The target, a phage protein from bacteria, poses a mixed chemical problem. The site combines helices bearing aliphatic and aromatic side chains with exposed strand backbone and many acidic groups, so a binder has to cover nonpolar surface while leaving polar atoms with partners or water. All structures and outcomes here are computed rather than measured, with effects on binding inferred from models of the complex.

Target sequence: MDKVTYRISINDFHTDPDKCRTLELDVDYPTKEEAAAAGWAIVEAFALIHGLGYENQGDRFMAFYQGGENDGLGALTIEVYDSNGQPAEL

Starting minibinder, 76 residues: GIKIKTQPNPERFYKGSGKGRRIPSPFSVLPESILEELAKKYPYLDSDEAFVEFIIDVVSLASKEIKKRKEAKLLQ

Backbone model:
Amino acid sequence: MDKVTYRISINDFHTDPDKCRTLELDVDYPTKEEAAAAGWAIVEAFALIHGLGYENQGDRFMAFYQGGENDGLGALTIEVYDSNGQPAEL
Amino acid sequence: GIKIKTQPNPERFYKGSGKGRRIPSPFSVLPESILEELAKKYPYLDSDEAFVEFIIDVVSLASKEIKKRKEAKLLQ
Repeated sequence: MDKVTYRISINDFHTDPDKCRTLELDVDYPTKEEAAAAGWAIVEAFALIHGLGYENQGDRFMAFYQGGENDGLGALTIEVYDSNGQPAEL
Repeated sequence: GIKIKTQPNPERFYKGSGKGRRIPSPFSVLPESILEELAKKYPYLDSDEAFVEFIIDVVSLASKEIKKRKEAKLLQ
């Protein structure tokens, strides 16, 4: 049985949908926990820089706007997938 | 070795819980001091180049901390 590896997908959302982007890190993590730790570091740092809320939603990590017109909207999400293409539960 | 592929993603409006400052996580590996230094280094992520540089920097720091914790057997 081949060992499963994990990758991170990052969604960078803007209020202008033409500026939204998906980024995939070209790094294969040996475990879900390592991929998730990298992903959490990203969402935490991003949220601190922009003064956003952030949380683990189970299927993804999210940074989100707090206050203003965009209150509660996602600004950045991070998902973890295995090498079979299956989403990892976080 | 980190490459980032950027492509348009026109659909993604998600709602947060409003509890952003109180986030317990078993995945946290960066100490607050490093997070604060990152915020000083990247005061705005307003270009693709800055965003990519930020991601690479954070992932590198996280990988270093993960390796450190593996040696100390603290990563769970």

In the starting model, the binder's N-terminal strand pairs with target backbone between C20 and D26. A long binder loop reaches target W40, and the binder's two helices cover the nonpolar surface around target A41, I42, A45 and F46. Mutations always refer to the binder, and each variant is built on and compared with the running best.

The first variant, I2M/F27Y/A62N/K70R, is predicted to bind more tightly and becomes the running best. Binder Y27 keeps the phenylalanine's contacts with target A36, W40, F61 and L90, though not with E33. Binder M2 moves from target V27 to L23, L25 and D26, N62 settles against target A41, and R70 preserves the salt bridge to target E34. Slightly fuller packing may explain the gain, but no single mutation can be credited.

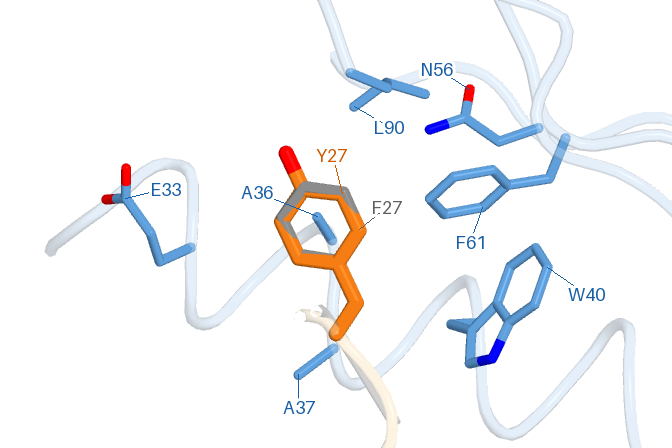
F27Y beside target A36, W40, F61 and L90, with the old side chain gray, the new one orange and target residues blue. In every panel, a dashed line is a polar contact in that particular model; the description keeps to bonds found in a majority of the models.

With Y27F/L45K/N62M, computed binding goes down. The pose shifts, and the restored binder F27 only grazes target W40. Binder L45 had rested on target F46 and H50, whereas lysine hardly reaches H50, plausibly because its charge suits that nonpolar patch poorly. Binder M62 adds contact with target A37 and A38, without making up the difference.

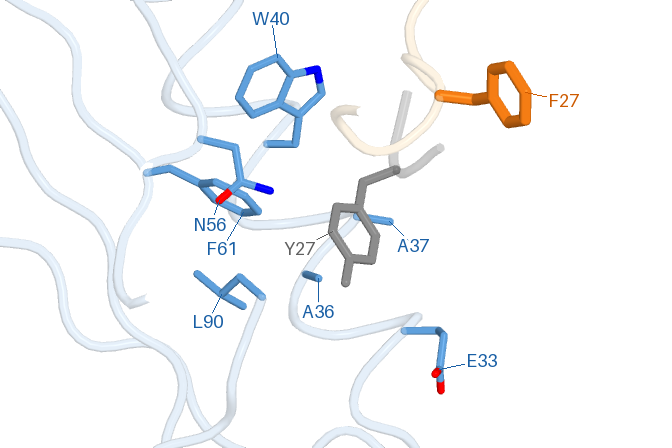
Y27F with target A36, W40, F61 and L90.

K3R/Y27Q/V58F is predicted to bind far more weakly. No reliable pose emerges, so the new contacts cannot be read. Glutamine removes the ring that lay against target W40 and F61, and phenylalanine may be too large where binder V58 met target A41 and I42.

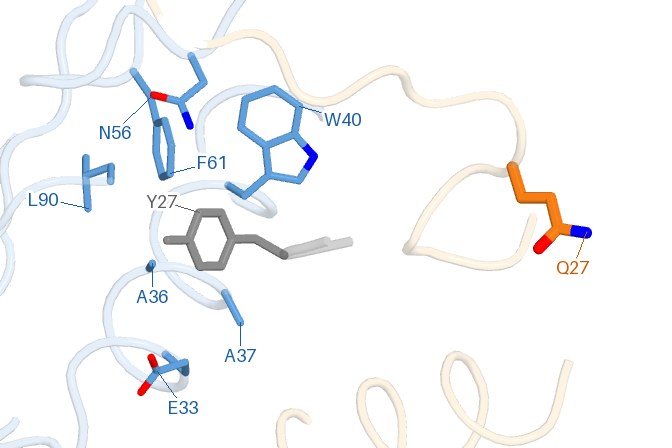
Y27Q, laid onto the earlier design's pose, near target W40 and F61.

Predicted binding is sharply reduced for Q7L/V29F/A39F/F54V, and the model cannot place this binder with confidence either. Previously, binder Q7 made a backbone hydrogen bond to target C20, and V29 skimmed target A37. Binder A39 sat against target L48 and I49, and F54 covered target A45, F46 and I49. Crowding at 39 and lost coverage at 54 are both possible causes.

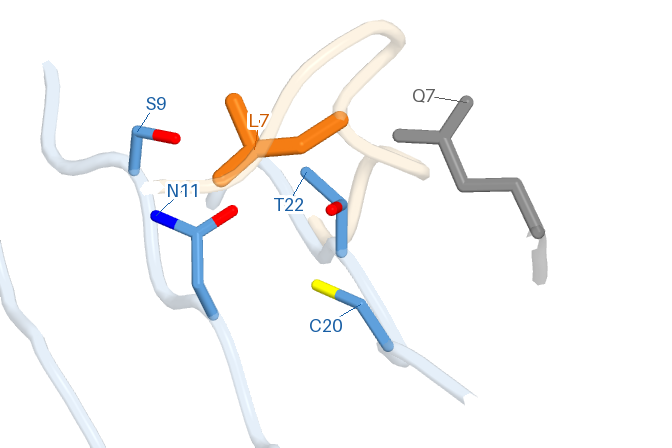
Q7L, laid onto the earlier design's pose, near target S9, N11, C20 and T22.

T6V/F13K/I23A/N62V leaves predicted binding about the same and is not adopted. Binder K13 gives up the phenylalanine's contacts with target F13, R60, M62 and T77, and binder A23 loses target W40 and Y54. Meanwhile binder V6 moves from target K19 to R21, and V62 from target A41 to A37 and A38. Either the lost loop contacts are worth little or gains elsewhere offset them.

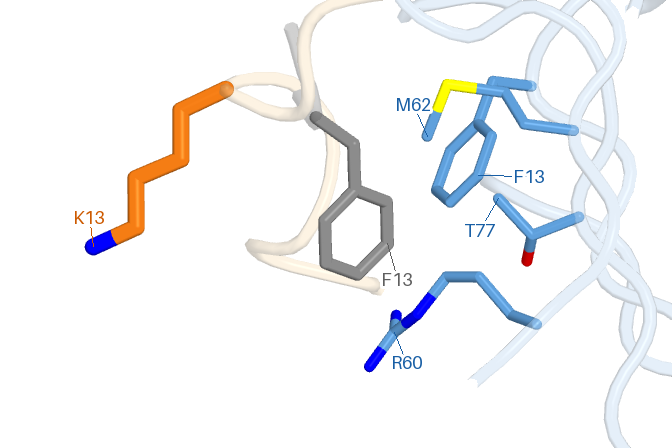
F13K with target F13, R60, M62 and T77.

For F13Y/K15R/R22K, predicted binding is essentially unchanged, and the running best stands. Binder Y13 holds no stable contact, R15 loses the packing on target F64 and the backbone bond to target G72, and K22 drops the salt bridge to target E44. These particular loop contacts appear dispensable, even though conservative mutations are enough to disturb them.

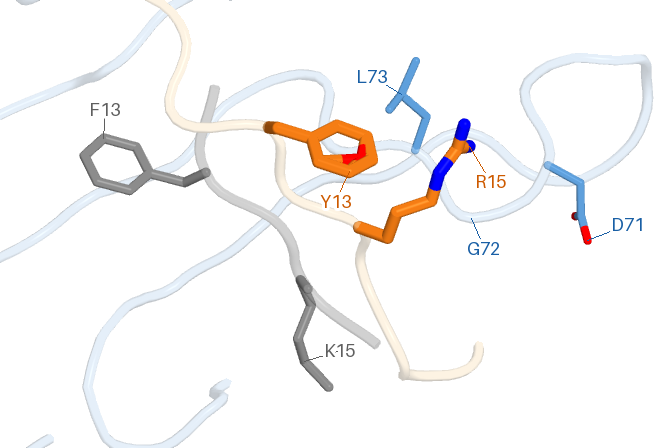
K15R and F13Y, with the old binder laid onto the new pose, near target D71, G72 and L73.

Computed binding goes down with L38E/Y42F/N62H/R70A. Alanine at binder position 70 removes the salt bridge to target E34, and H62 lies on target A37 and A38 instead of A41. Binder positions 38 and 42 stay peripheral, although E38 brings an acid near an already acidic target. The lost ion pair is a reasonable suspect, but it is not isolated.

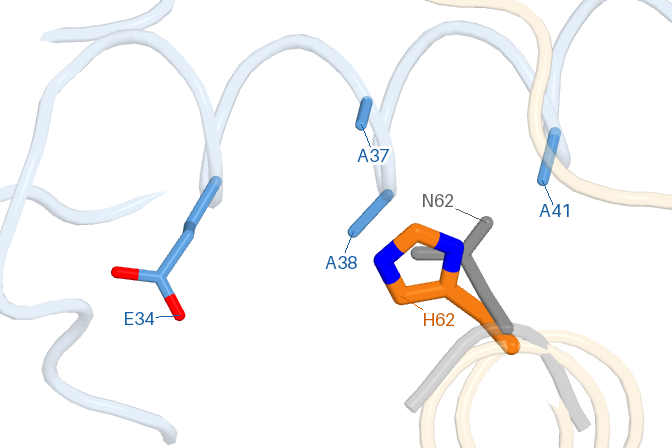
N62H with target E34, A37, A38 and A41.

G1L/S47R/F54M is predicted to bind more weakly. Binder L1 gains a backbone hydrogen bond to target D26, while R47 loses the one that S47 made with target R21. Binder M54 still meets target F46 and I49 but leaves A45, suggesting that a flexible chain covers this surface less well than a ring.

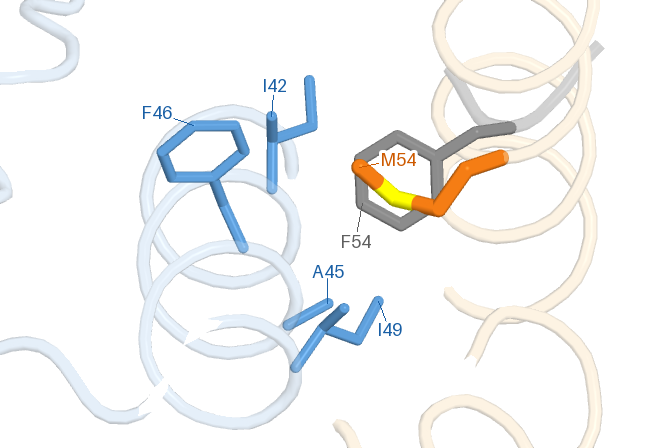
F54M with target I42, A45, F46 and I49.

Predicted binding is improved by R12N/R21K/F51M/K73L, and all four mutations are carried forward. The contacts do not readily explain this. Binder F51 had touched target I10, D12, R21, L23, F46 and L76, yet M51 retains only F46. Binder N12 stays on target L73 but loses a hydrogen bond to P17, and binder K21 and L73 make little or no contact. Elsewhere, binder D48 and V59 regain target R21 and I42, respectively.

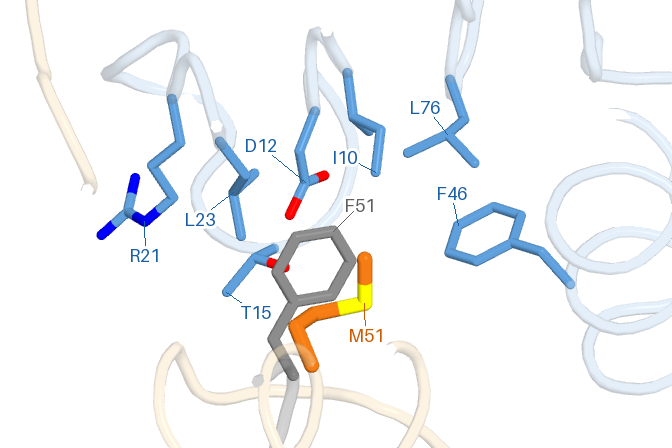
F51M with target I10, D12, T15, R21, L23, F46 and L76.

K19H/R22K/L35F/P43I lowers computed binding. Binder F35 keeps the leucine's contacts with target E44 and A45 and adds L48, while the other three positions are marginal both before and after. The contacts show no clear cause, though the ring may fit less comfortably than leucine, or losing proline may loosen the binder's loop.

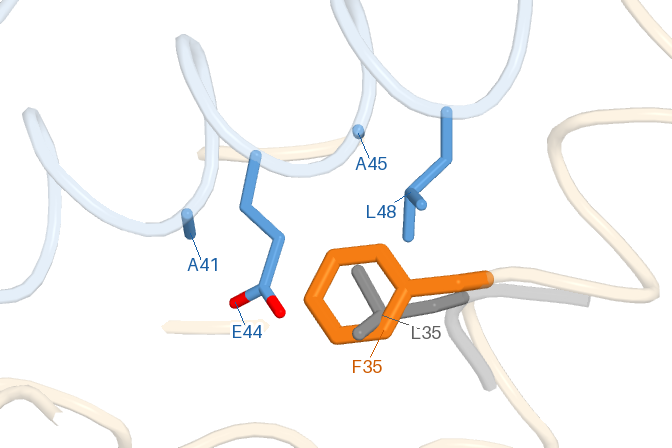
L35F with target A41, E44, A45 and L48.

Q7R/L35F/V58A is predicted to bind much more weakly. Binder F35 now lies at a different patch, around target I10, L23, F46 and L76, which implies a rearranged interface. The backbone bond at binder position 7 moves from target C20 to T22. Binder A58 loses target A41 and I42, and binder L30 and N62 also leave A41. Since both phenylalanine and alanine at 58 accompany large losses, valine may be the size that fits.

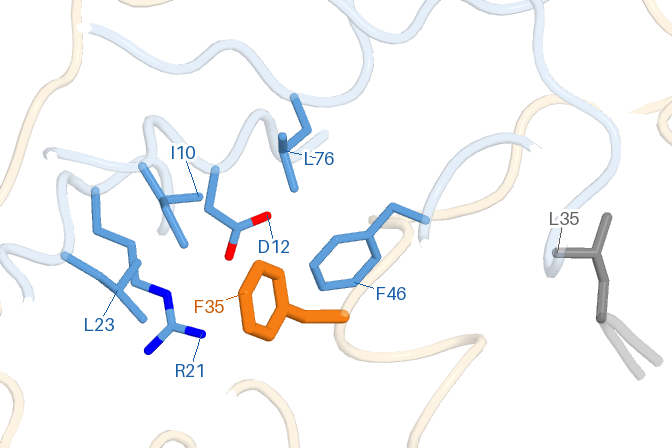
L35F, with the old binder laid onto the new pose, near target I10, L23, F46 and L76.

Computed binding drops steeply for K21D/Y27R/N62H/I66N. Binder R27 only brushes target W40, abandoning the A36, F61 and L90 contacts of the tyrosine, and a flexible cation is probably a poor substitute for that ring. Binder H62 keeps target A41 and adds A37, D21 and N66 contribute little contact, and binder R70 loses its salt bridge to target E34.

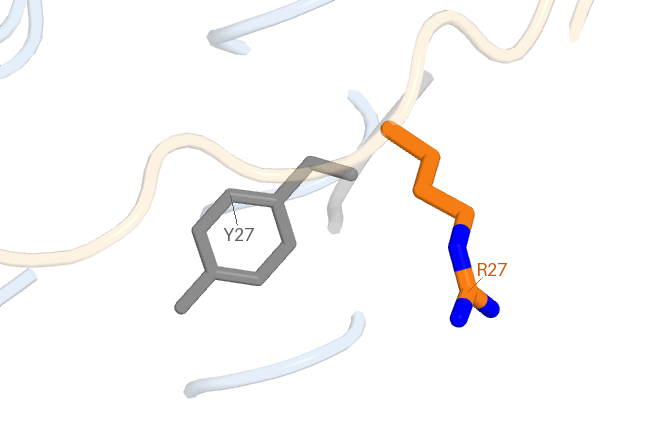
Y27R, with the old binder laid onto the new pose and no target residue close enough to be drawn.

With N9R/K21I/Y27V/F54L, predicted binding is greatly reduced. Binder R9 makes new hydrogen bonds to the backbone of target F13, D16, P17 and D18, and I21 remains marginal. However, binder V27 has no lasting contact, and L54 retains target I49 while losing A45 and F46. The added polar contacts apparently cannot pay for removing two aromatic rings.

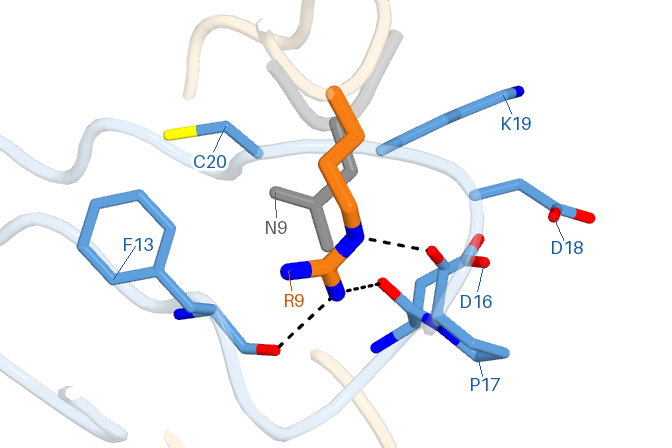
N9R with target F13, D16, P17, D18, K19 and C20.

R22P/S28N/L45I/I55W is predicted to bind far more weakly. Binder W55 extends beyond the isoleucine's partners, target I10 and I42, to L23, E24 and L25, but binder V59 loses I42, so the bulky ring may be wedging the surfaces apart. Binder I45 keeps target F46, loses I49 and trades packing on H50 for a backbone hydrogen bond. Binder P22 and N28 stay at the fringe.

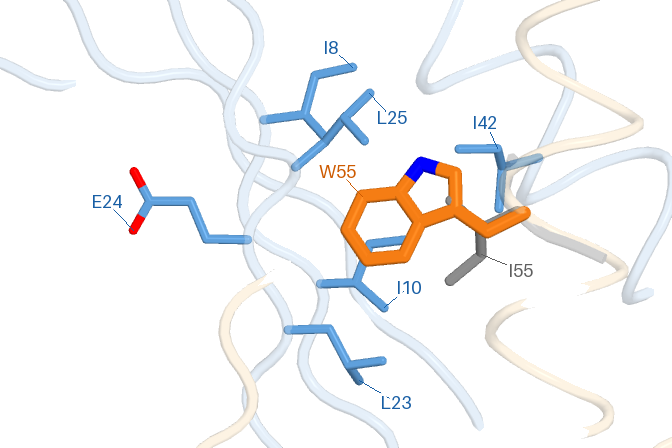
I55W with target I10, L23, E24, L25 and I42.

Computed binding goes up with K5R/Q7S/N9A, which becomes the running best. The strand pairing shifts by two residues: binder position 5 moves its backbone bond from target T22 to E24, and position 7 from target C20 to T22. Binder A9, whose predecessor lay on target P17, now bonds to C20. This restores the starting register, and the smaller side chains may help the strand lie flat. The gain comes despite binder D48 approaching the like-charged target D12.

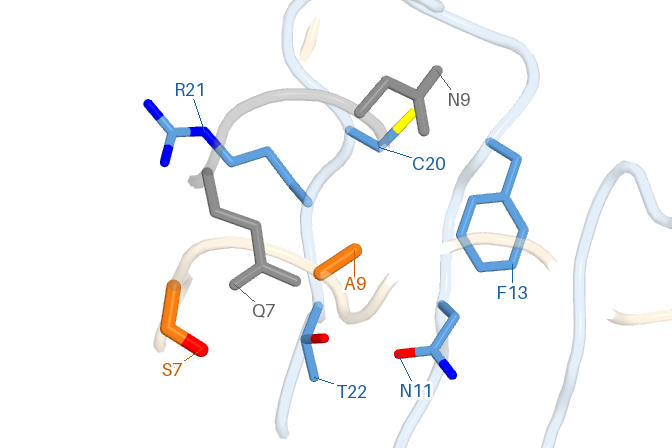
N9A and Q7S, with the old binder laid onto the new pose, near target N11, C20, R21 and T22.

K3Y/R5A/Y14D/L30F brings a large fall in predicted binding. Binder Y3 and A5 keep their backbone bonds, although A5 loses packing on target E24, and binder F30 stays on target A41. In the running best, binder Y14 covers target F13, R60, M62 and T77, the patch once held by binder F13. Aspartate forms a salt bridge to R60 but uncovers the rest. That may be costly, though the patch was vacated earlier without a net penalty, so the other mutations may share the blame.

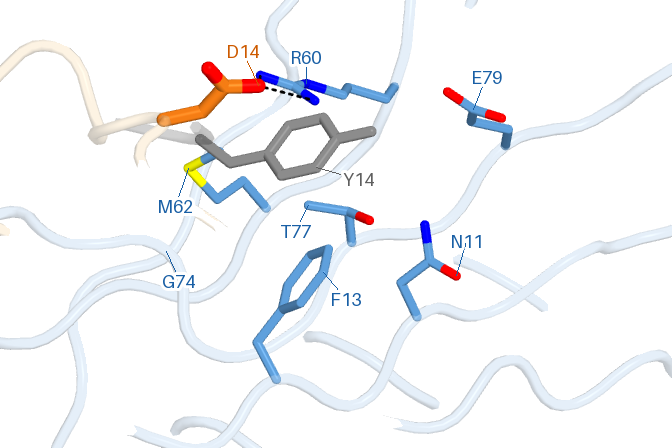
Y14D with target F13, R60, M62, G74 and T77.

The best design overall combines I2M/F27Y/A62N/K70R, R12N/R21K/F51M/K73L and K5R/Q7S/N9A. It is predicted to bind far more tightly than the starting design, and its interface is modelled with confidence.

Final sequence: GMKIRTSPAPENFYKGSGKGKRIPSPYSVLPESILEELAKKYPYLDSDEAMVEFIIDVVSLNSKEIKKRREALLLQ

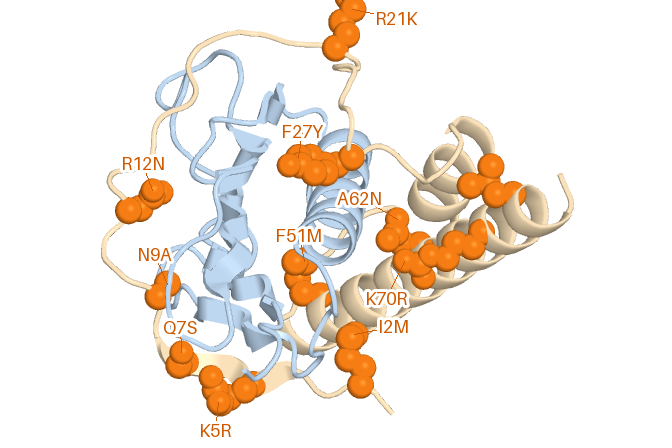
The whole final complex, with the target pale blue, the binder pale orange and side chains that differ from the start shown as orange spheres.

Although no mutation is tested alone, the predictions favor a binder whose strand pairs with target C20, T22, E24 and D26, with small side chains at binder positions 7 and 9. They favor an aromatic ring at binder position 27, preferably tyrosine, against target W40 and F61, and phenylalanine at 54 over target A45, F46 and I49. Around the same target helix, they favor moderate aliphatic side chains in the binder: L35, L45, M51, I55 and V58. Binder R70 opposite target E34 and Y14 near target M62 are worth keeping, on weaker evidence, while binder positions 13, 15, 22 and 23 look more tolerant. The changes to avoid are removing the ring at 27 or 54, adding bulk at 35, 55 or 58, shrinking 58, and trading nonpolar coverage for charged contacts.